# Reading an antibody's interface with a zinc-ribbon protein

The starting design is an antibody Fv modelled against a bacterial zinc-ribbon domain-containing protein. It sits across a surface made largely of loops, with CDR-H2 on one patch, the light chain near the target's C-terminus, and CDR-H3 spanning the two.

Target: MRTPAGTECRHYYEDFNRGRQTQECRLIKANTRSLPWTPPLCAKCRVPDVLRANGSPHLRLELTVRKRFGLFTALELTGYCGRHGRPVPDLMRGCEACAAED

Starting design: VH: QVQLVQSGAEVKKPGSSVKVSCKASGGNFNFYAISWVRQAPGQGLEYLGYITLYYDVARYNQKFKGRVTITADKSTSTAYMELSSLRSEDTAVYYCARNKQYTPRRLYLAYWGQGTMVTVSS VL: DVVMTQSPLSLPVTLGQPASISCRSSQSVLYSKGYSFLYWFQQRPGQSPRRLIYKASNRASGVPDRFSGSGSGTDFTLKISRVEAEDVGVYYCMQSLQFPYTFGQGTKLEIK

Computed backbone of the complex, before any changes:
Amino acid sequence: MRTPAGTECRHYYEDFNRGRQTQECRLIKANTRSLPWTPPLCAKCRVPDVLRANGSPHLRLELTVRKRFGLFTALELTGYCGRHGRPVPDLMRGCEACAAED
Amino acid sequence: QVQLVQSGAEVKKPGSSVKVSCKASGGNFNFYAISWVRQAPGQGLEYLGYITLYYDVARYNQKFKGRVTITADKSTSTAYMELSSLRSEDTAVYYCARNKQYTPRRLYLAYWGQGTMVTVSS
Amino acid sequence: DVVMTQSPLSLPVTLGQPASISCRSSQSVLYSKGYSFLYWFQQRPGQSPRRLIYKASNRASGVPDRFSGSGSGTDFTLKISRVEAEDVGVYYCMQSLQFPYTFGQGTKLEIK
Repeated sequence: MRTPAGTECRHYYEDFNRGRQTQECRLIKANTRSLPWTPPLCAKCRVPDVLRANGSPHLRLELTVRKRFGLFTALELTGYCGRHGRPVPDLMRGCEACAAED
Repeated sequence: QVQLVQSGAEVKKPGSSVKVSCKASGGNFNFYAISWVRQAPGQGLEYLGYITLYYDVARYNQKFKGRVTITADKSTSTAYMELSSLRSEDTAVYYCARNKQYTPRRLYLAYWGQGTMVTVSS
Repeated sequence: DVVMTQSPLSLPVTLGQPASISCRSSQSVLYSKGYSFLYWFQQRPGQSPRRLIYKASNRASGVPDRFSGSGSGTDFTLKISRVEAEDVGVYYCMQSLQFPYTFGQGTKLEIK
């Protein structure tokens, strides 16, 4: 769905039908170690760009809201390749082992 | 066995839109990417964009400046390319293509549709 | 955008003789040590393109072994060891390292 920041994101969900006022990021919702998501965070989120560049079904993203130095909110994004059991240090390039396969 | 079957030829007026379909068979549709490539008469190949079906996420060549939209219908295993604000220079054969096996970020166009001729003339 | 430049653009060849097509990229298309995201396609008259070579040197399934690819980084070559009549068509290189993915201008192979 289109986020409040105007970007299309696979993990964004909203429901305002029949008086409901639900907005969520499903990556943050699934991450119990994260601070709560808020809609403005989508403006600085890298996830839409990563998914456009690296749309692997084996990519496992973890998105975390953190406070840095107790003062400001930051997003931390990490990725893991479920097929090769490895971290993906460059999410835009993707898993090197997947890219090496035929 | 992989097959990509495209919709038939179209004749359009400048300023209108065209939507070309690409029905894919063989394999699990959701695990692949569908690319769109065009070829003007007597010219080379030009990459338009792709859609990754697992995330339903499309990426477009900026040359087309938001005139191209790529979508898919998973229930019918069909990808679509829509080109709006048509110009005479958009006259071309439009191809869909698919990867051989899922490679998460590299689209090496292993299987090609038969092509769809789109003619833009007044 | 990465510009792909082919040479020659027209290649008349005698049947049974070798052919060689060059492709040069304006930026490296090397992904990791040992391979580049460089492809070769063949388009016979009136047909859709057909993939010949992927990752610079790997032959696609069903491609005869008279076709070979070589090169890394920025300079690539497609070779046909003995040209047959069915090889007539246009040959394109393509890079898929940097979006948008880009093709060379094409090389038209003809029999003299």

Numbering runs sequentially along each chain. In CDR-H2, heavy Y55 rests against target R10, L51 and G55, while heavy Y50 hydrogen-bonds to the backbone of target R52. CDR-H3 reaches from target P57 to C98 and D102. Light Y31, Y35 and F37 together cover target R93, E96, A99 and A100.

All structures and outcomes here come from computation, with nothing measured at the bench. Each step mutates the current lead, meaning the best design so far, and is judged against it.

## Step 1: heavy Y50F/Y55M

Both tyrosines hydrogen-bond to the target's backbone, heavy Y50 at R52 and heavy Y55 at L59. The latter also lies against target R10, L51 and G55.

The variant ranks worse. It has no reliable placement on the target, so its contacts cannot be read. Removing the hydroxyls is a plausible cost, though the two mutations cannot be judged separately.

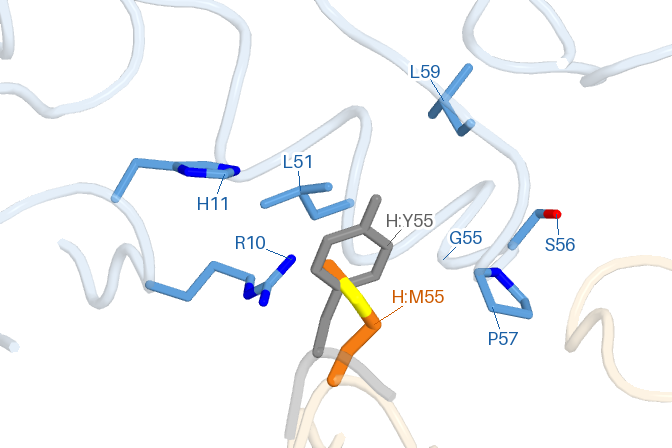
Heavy Y55M, with the old side chain in gray, the new one in orange and target residues including R10, L51 and L59 in blue. The close-ups each come from a single predicted structure, whose polar contacts are dashed; the discussion ignores those that don't recur across predictions.

## Step 2: heavy Y55D/Y102H

Heavy Y55, between target R10, L51 and G55, becomes aspartate. Heavy Y102, which leans on target P57, becomes histidine.

This pair comes out behind in the prediction, and its binding geometry is uncertain. Both replacements are smaller and more polar than tyrosine, so lost packing may be responsible.

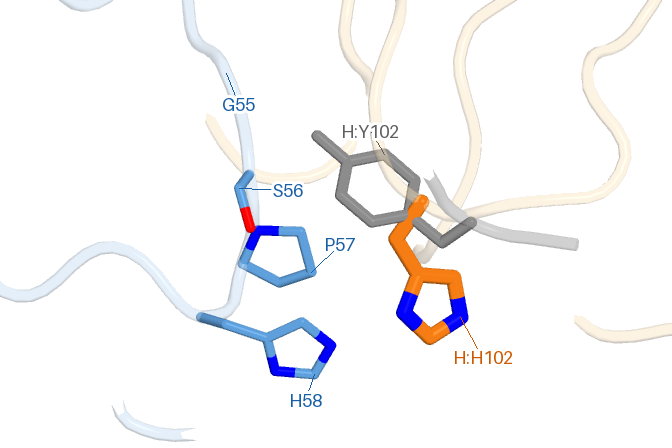
Heavy Y102H near target P57 and H58, with the variant overlaid on the earlier design's pose.

## Step 3: heavy Y55E/T103N

Here glutamate takes the place of heavy Y55 beside target R10 and L51, and asparagine replaces heavy T103, which touches target C98.

The combination is predicted to be damaging, and no dependable arrangement emerges. Glutamate could in principle pair with target R10, but it probably makes a poor substitute for a ring next to L51.

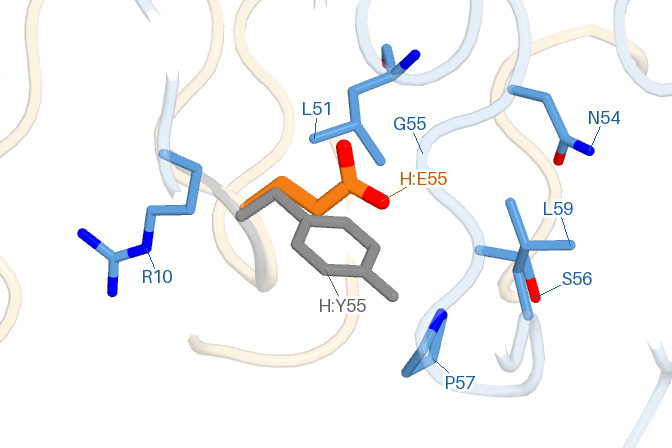
Heavy Y55E among target R10, L51 and L59, with the variant superimposed on the earlier design's pose.

## Step 4: heavy Q101T

Heavy Q101 lies against the target's last residue, D102, and hydrogen-bonds to its backbone. Threonine is also polar, but shorter and branched.

By the score, the variant is inferior. The model does not settle on how it docks, so the idea that threonine lacks the reach in this loop remains a guess.

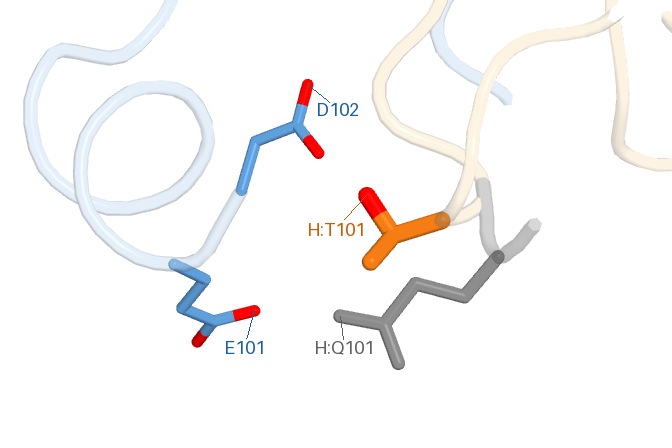
Heavy Q101T beside target E101 and D102.

## Step 5: light Y31F

Light Y31 contacts target R93, E96 and A99, and its backbone hydrogen-bonds to R93. Phenylalanine removes only the hydroxyl.

The mutation is predicted to be tolerated, ranking about level, and the starting design remains the current lead. Light F31 keeps the same packing partners without the hydrogen bond, suggesting that the ring does most of the work.

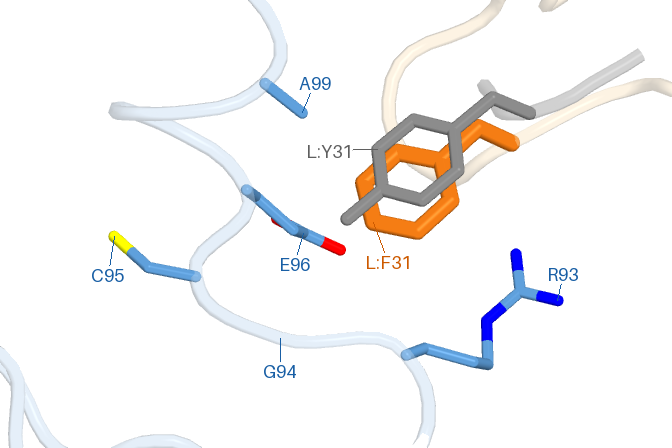
Light Y31F with target R93, E96 and A99.

## Step 6: light Y35L

Light Y35 sits against target A100, in a short helix near the C-terminus. Leucine offers a smaller, wholly nonpolar side chain.

This variant ranks far better and becomes the current lead. Light L35 still touches A100, and light K55 gains a hydrogen bond to the backbone of target A99. Leucine may fit the small alanines more snugly, letting the light chain settle closer to the helix.

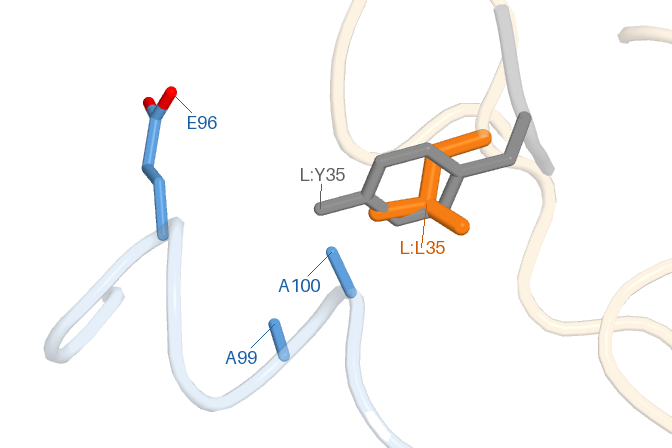
Light Y35L next to target E96, A99 and A100.

## Step 7: heavy Y54F

Heavy Y54 rests on target P57, a familiar pairing of aromatic ring and proline. The mutation takes away its hydroxyl.

The prediction is essentially unchanged, so the current lead keeps tyrosine. Heavy F54 meets the same proline, which implies that the hydroxyl adds little.

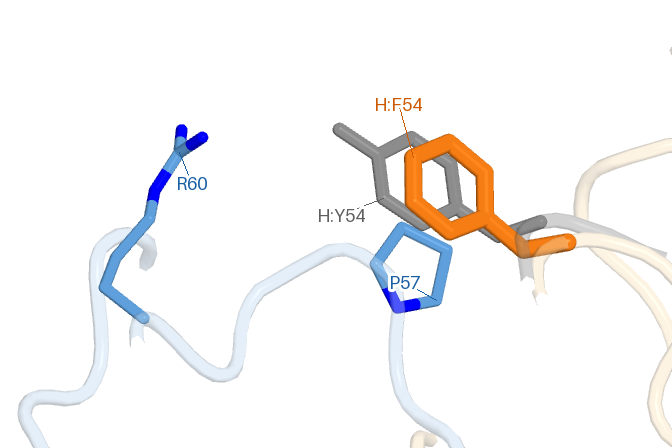
Heavy Y54F near target P57 and R60.

## Step 8: heavy Q101T/Y102P

In the current lead, these CDR-H3 neighbours are less engaged than at the start. Heavy Q101 has no consistent partner, and heavy Y102 only grazes target H58 and R83.

The pair comes out ahead in the prediction, and both mutations are carried forward. Heavy T101 contacts target D102 and hydrogen-bonds to its backbone, while heavy P102 brushes target P57 and H58. Q101T alone ranks worse on the starting design, so context seems to matter. Proline may stiffen the loop in a useful shape, but its contribution is not isolated.

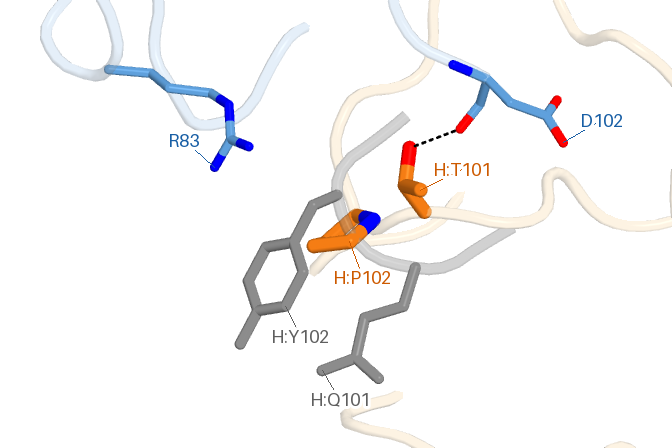
Heavy Q101T/Y102P with target R83 and D102.

## Step 9: heavy F31L/light K33S

Heavy F31, in CDR-H1, touches target P57. Light K33 makes no lasting contact with the target.

The variant ranks about the same and is not kept. Heavy L31 takes over the proline contact and light S33 remains unengaged, consistent with a conservative swap alongside a peripheral one.

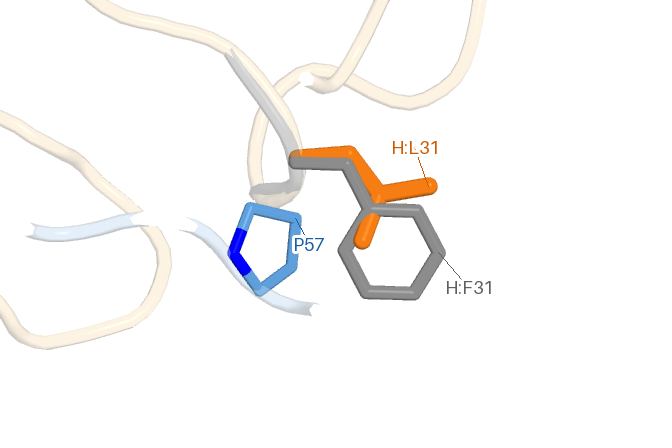
Heavy F31L beside target P57.

## Step 10: heavy Y55L/R105H

Heavy Y55 still nestles against target R10, L51 and G55, with hydrogen bonds to R10 and the L59 backbone. Heavy R105 has no regular partner in the current lead.

The result is predicted to bind more weakly. Heavy L55 keeps the packing and the bond from its own backbone to R10, but loses the link to L59. Heavy H105 meets target N54, while heavy F31, T52 and V57 lose contact with target P57, G55 and L51, respectively. The tyrosine may hold this whole patch in position, although the histidine could share the blame.

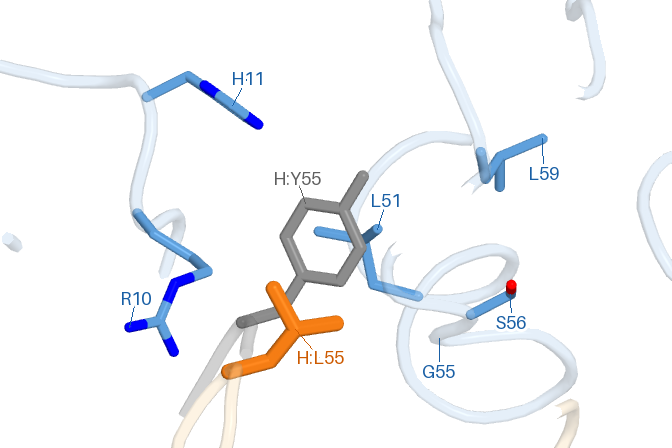
Heavy Y55L among target R10, L51, G55 and L59.

## Step 11: heavy Y55D

Aspartate now replaces heavy Y55 on its own, removing the side chain that spans target R10, L51 and G55 and reaches the L59 backbone.

It comes out far behind in the prediction. Heavy D55 forms a salt bridge with R10 but gives up the tyrosine's other partners. Heavy Y54 picks up target G55 and S56, while heavy Y50 loses its bond to target R52, and heavy F31 and T52 lose packing. A charge pair apparently cannot repay the loss of a well-seated tyrosine.

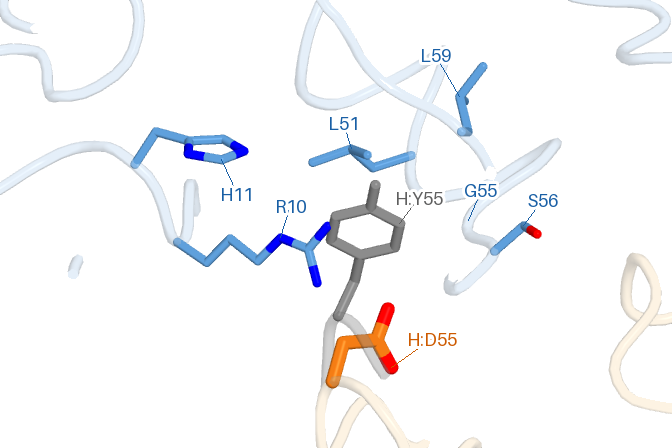
Heavy Y55D with target R10, L51, G55 and L59.

## Step 12: heavy Y54P/light Y54R

These tyrosines share a number but serve different patches. Heavy Y54 lies on target P57, and light Y54, a framework residue, lies against target D102.

Together the mutations are predicted to be severely damaging. Heavy P54 keeps P57 and bonds through its backbone to target R10, and light R54 hydrogen-bonds to the D102 backbone. However, heavy Y55 shifts its hydrogen bond from target L59 to S56, and heavy F31 and K100 lose packing on target P57 and D102, respectively. Proline may distort CDR-H2 enough to outweigh the new bonds, though the arginine's effect is unknown.

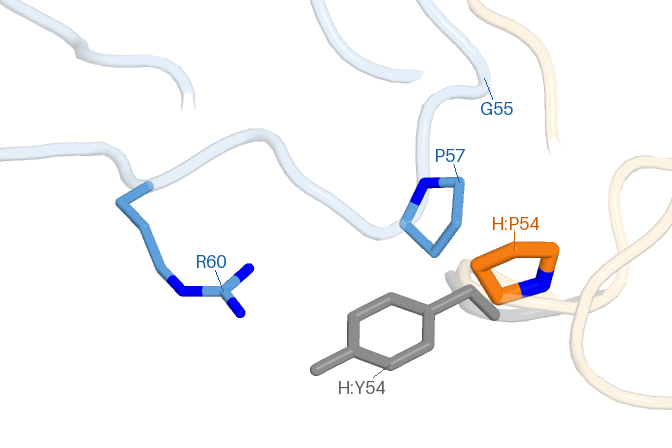
Heavy Y54P near target G55, P57 and R60.

## Step 13: heavy Y54M/light Y31E

Methionine replaces the heavy Y54 ring on target P57. Glutamate replaces light Y31, which hydrogen-bonds with target R93 and also touches E96 and A99.

This variant ranks far worse, with no trustworthy pose to inspect. Each patch loses an aromatic ring, and the glutamate might be repelled by target E96 despite having R93 nearby.

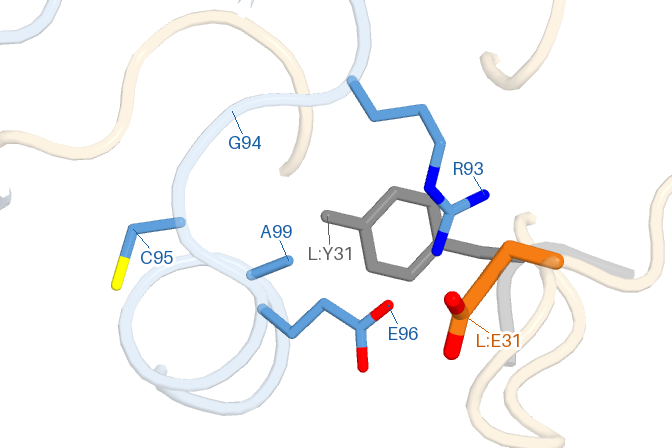
Light Y31E by target R93, E96 and A99, with the variant placed on the earlier design's pose.

## Step 14: heavy F31L

Heavy F31, in contact with target P57, changes to leucine without an accompanying mutation.

The score puts the variant roughly level with the current lead, which stays in place. Heavy L31 holds the proline contact, and heavy T103 regains contact with target C98. Either hydrophobic side chain seems adequate at this position.

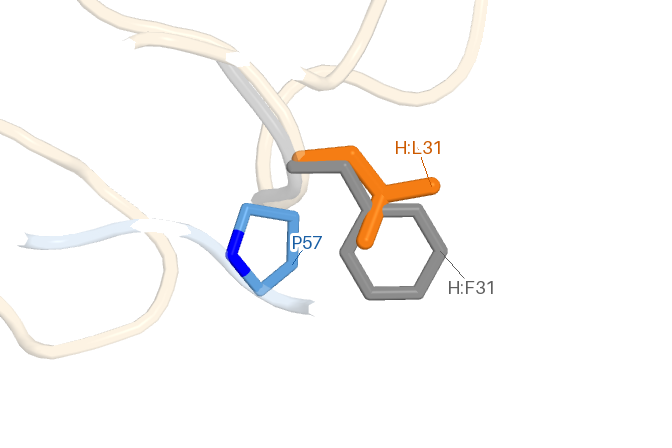
Heavy F31L alongside target P57.

## Step 15: heavy T101Q/R105S

Heavy T101, which touches target D102 and bonds to its backbone, returns to glutamine. Heavy R105, still without a stable partner, shrinks to serine.

The variant is predicted to bind more tightly and becomes the current lead. Heavy Q101 touches D102 without the hydrogen bond, heavy S105 just skims target A53, and the heavy Y55 backbone loses its bond to target R10. These contacts do not explain the gain. Trimming a long, unpaired arginine may help, but neither mutation is tested alone here.

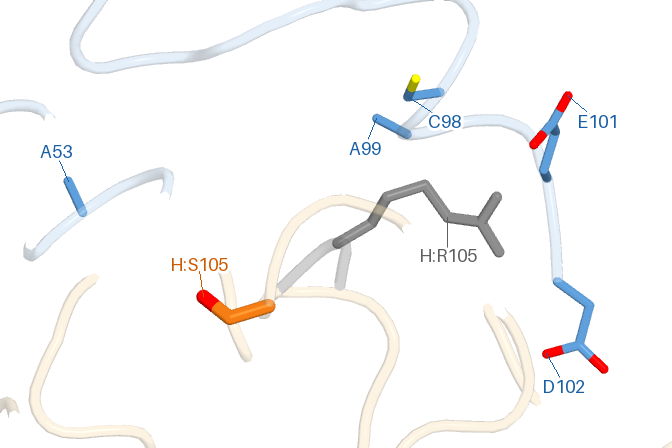
Heavy R105S with target A53, C98, A99 and D102.

## The final design: heavy Y102P/R105S with light Y35L

The best design overall comes from step 15: VH: QVQLVQSGAEVKKPGSSVKVSCKASGGNFNFYAISWVRQAPGQGLEYLGYITLYYDVARYNQKFKGRVTITADKSTSTAYMELSSLRSEDTAVYYCARNKQPTPSRLYLAYWGQGTMVTVSS VL: DVVMTQSPLSLPVTLGQPASISCRSSQSVLYSKGLSFLYWFQQRPGQSPRRLIYKASNRASGVPDRFSGSGSGTDFTLKISRVEAEDVGVYYCMQSLQFPYTFGQGTKLEIK

It ranks far better than the start, and its interface is modelled with confidence. Because heavy Q101 is restored, the net mutations are light Y35L and heavy Y102P/R105S.

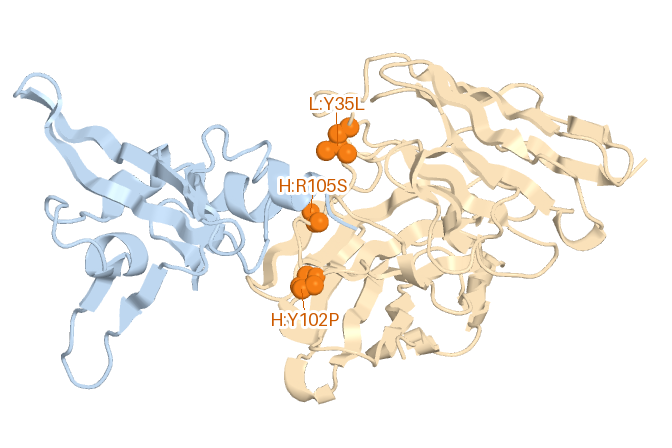
The whole final complex, with the target in pale blue, the binder in pale orange and the side chains that differ from the start as orange spheres.

## What this target wants from a binder

The predictions favor tyrosine at heavy 55, where it can lie against target R10, L51 and G55 while bonding to the L59 backbone. Every variant replacing it ranks worse, although only aspartate is tested alone. Nearby, target P57 suits hydrophobic cover: tyrosine or phenylalanine at heavy 54, and phenylalanine or leucine at heavy 31.

At the C-terminal helix, the clearest preference is for leucine over tyrosine at light 35, against target A99 and A100. An aromatic ring at light 31 covers target R93 and E96, and light K55 bonds to the target's backbone. In the final model, heavy K100 and light R51 form salt bridges with target D102. Proline at heavy 102 and serine at heavy 105 are favored too, though each only as part of a pair.

The predictions argue against acidic or aliphatic replacements at heavy 55, and against removing the heavy 54 ring together with the ring at light 31 or light 54. On this surface, a new salt bridge or hydrogen bond appears to be a poor trade if it disturbs the packing around heavy Y55.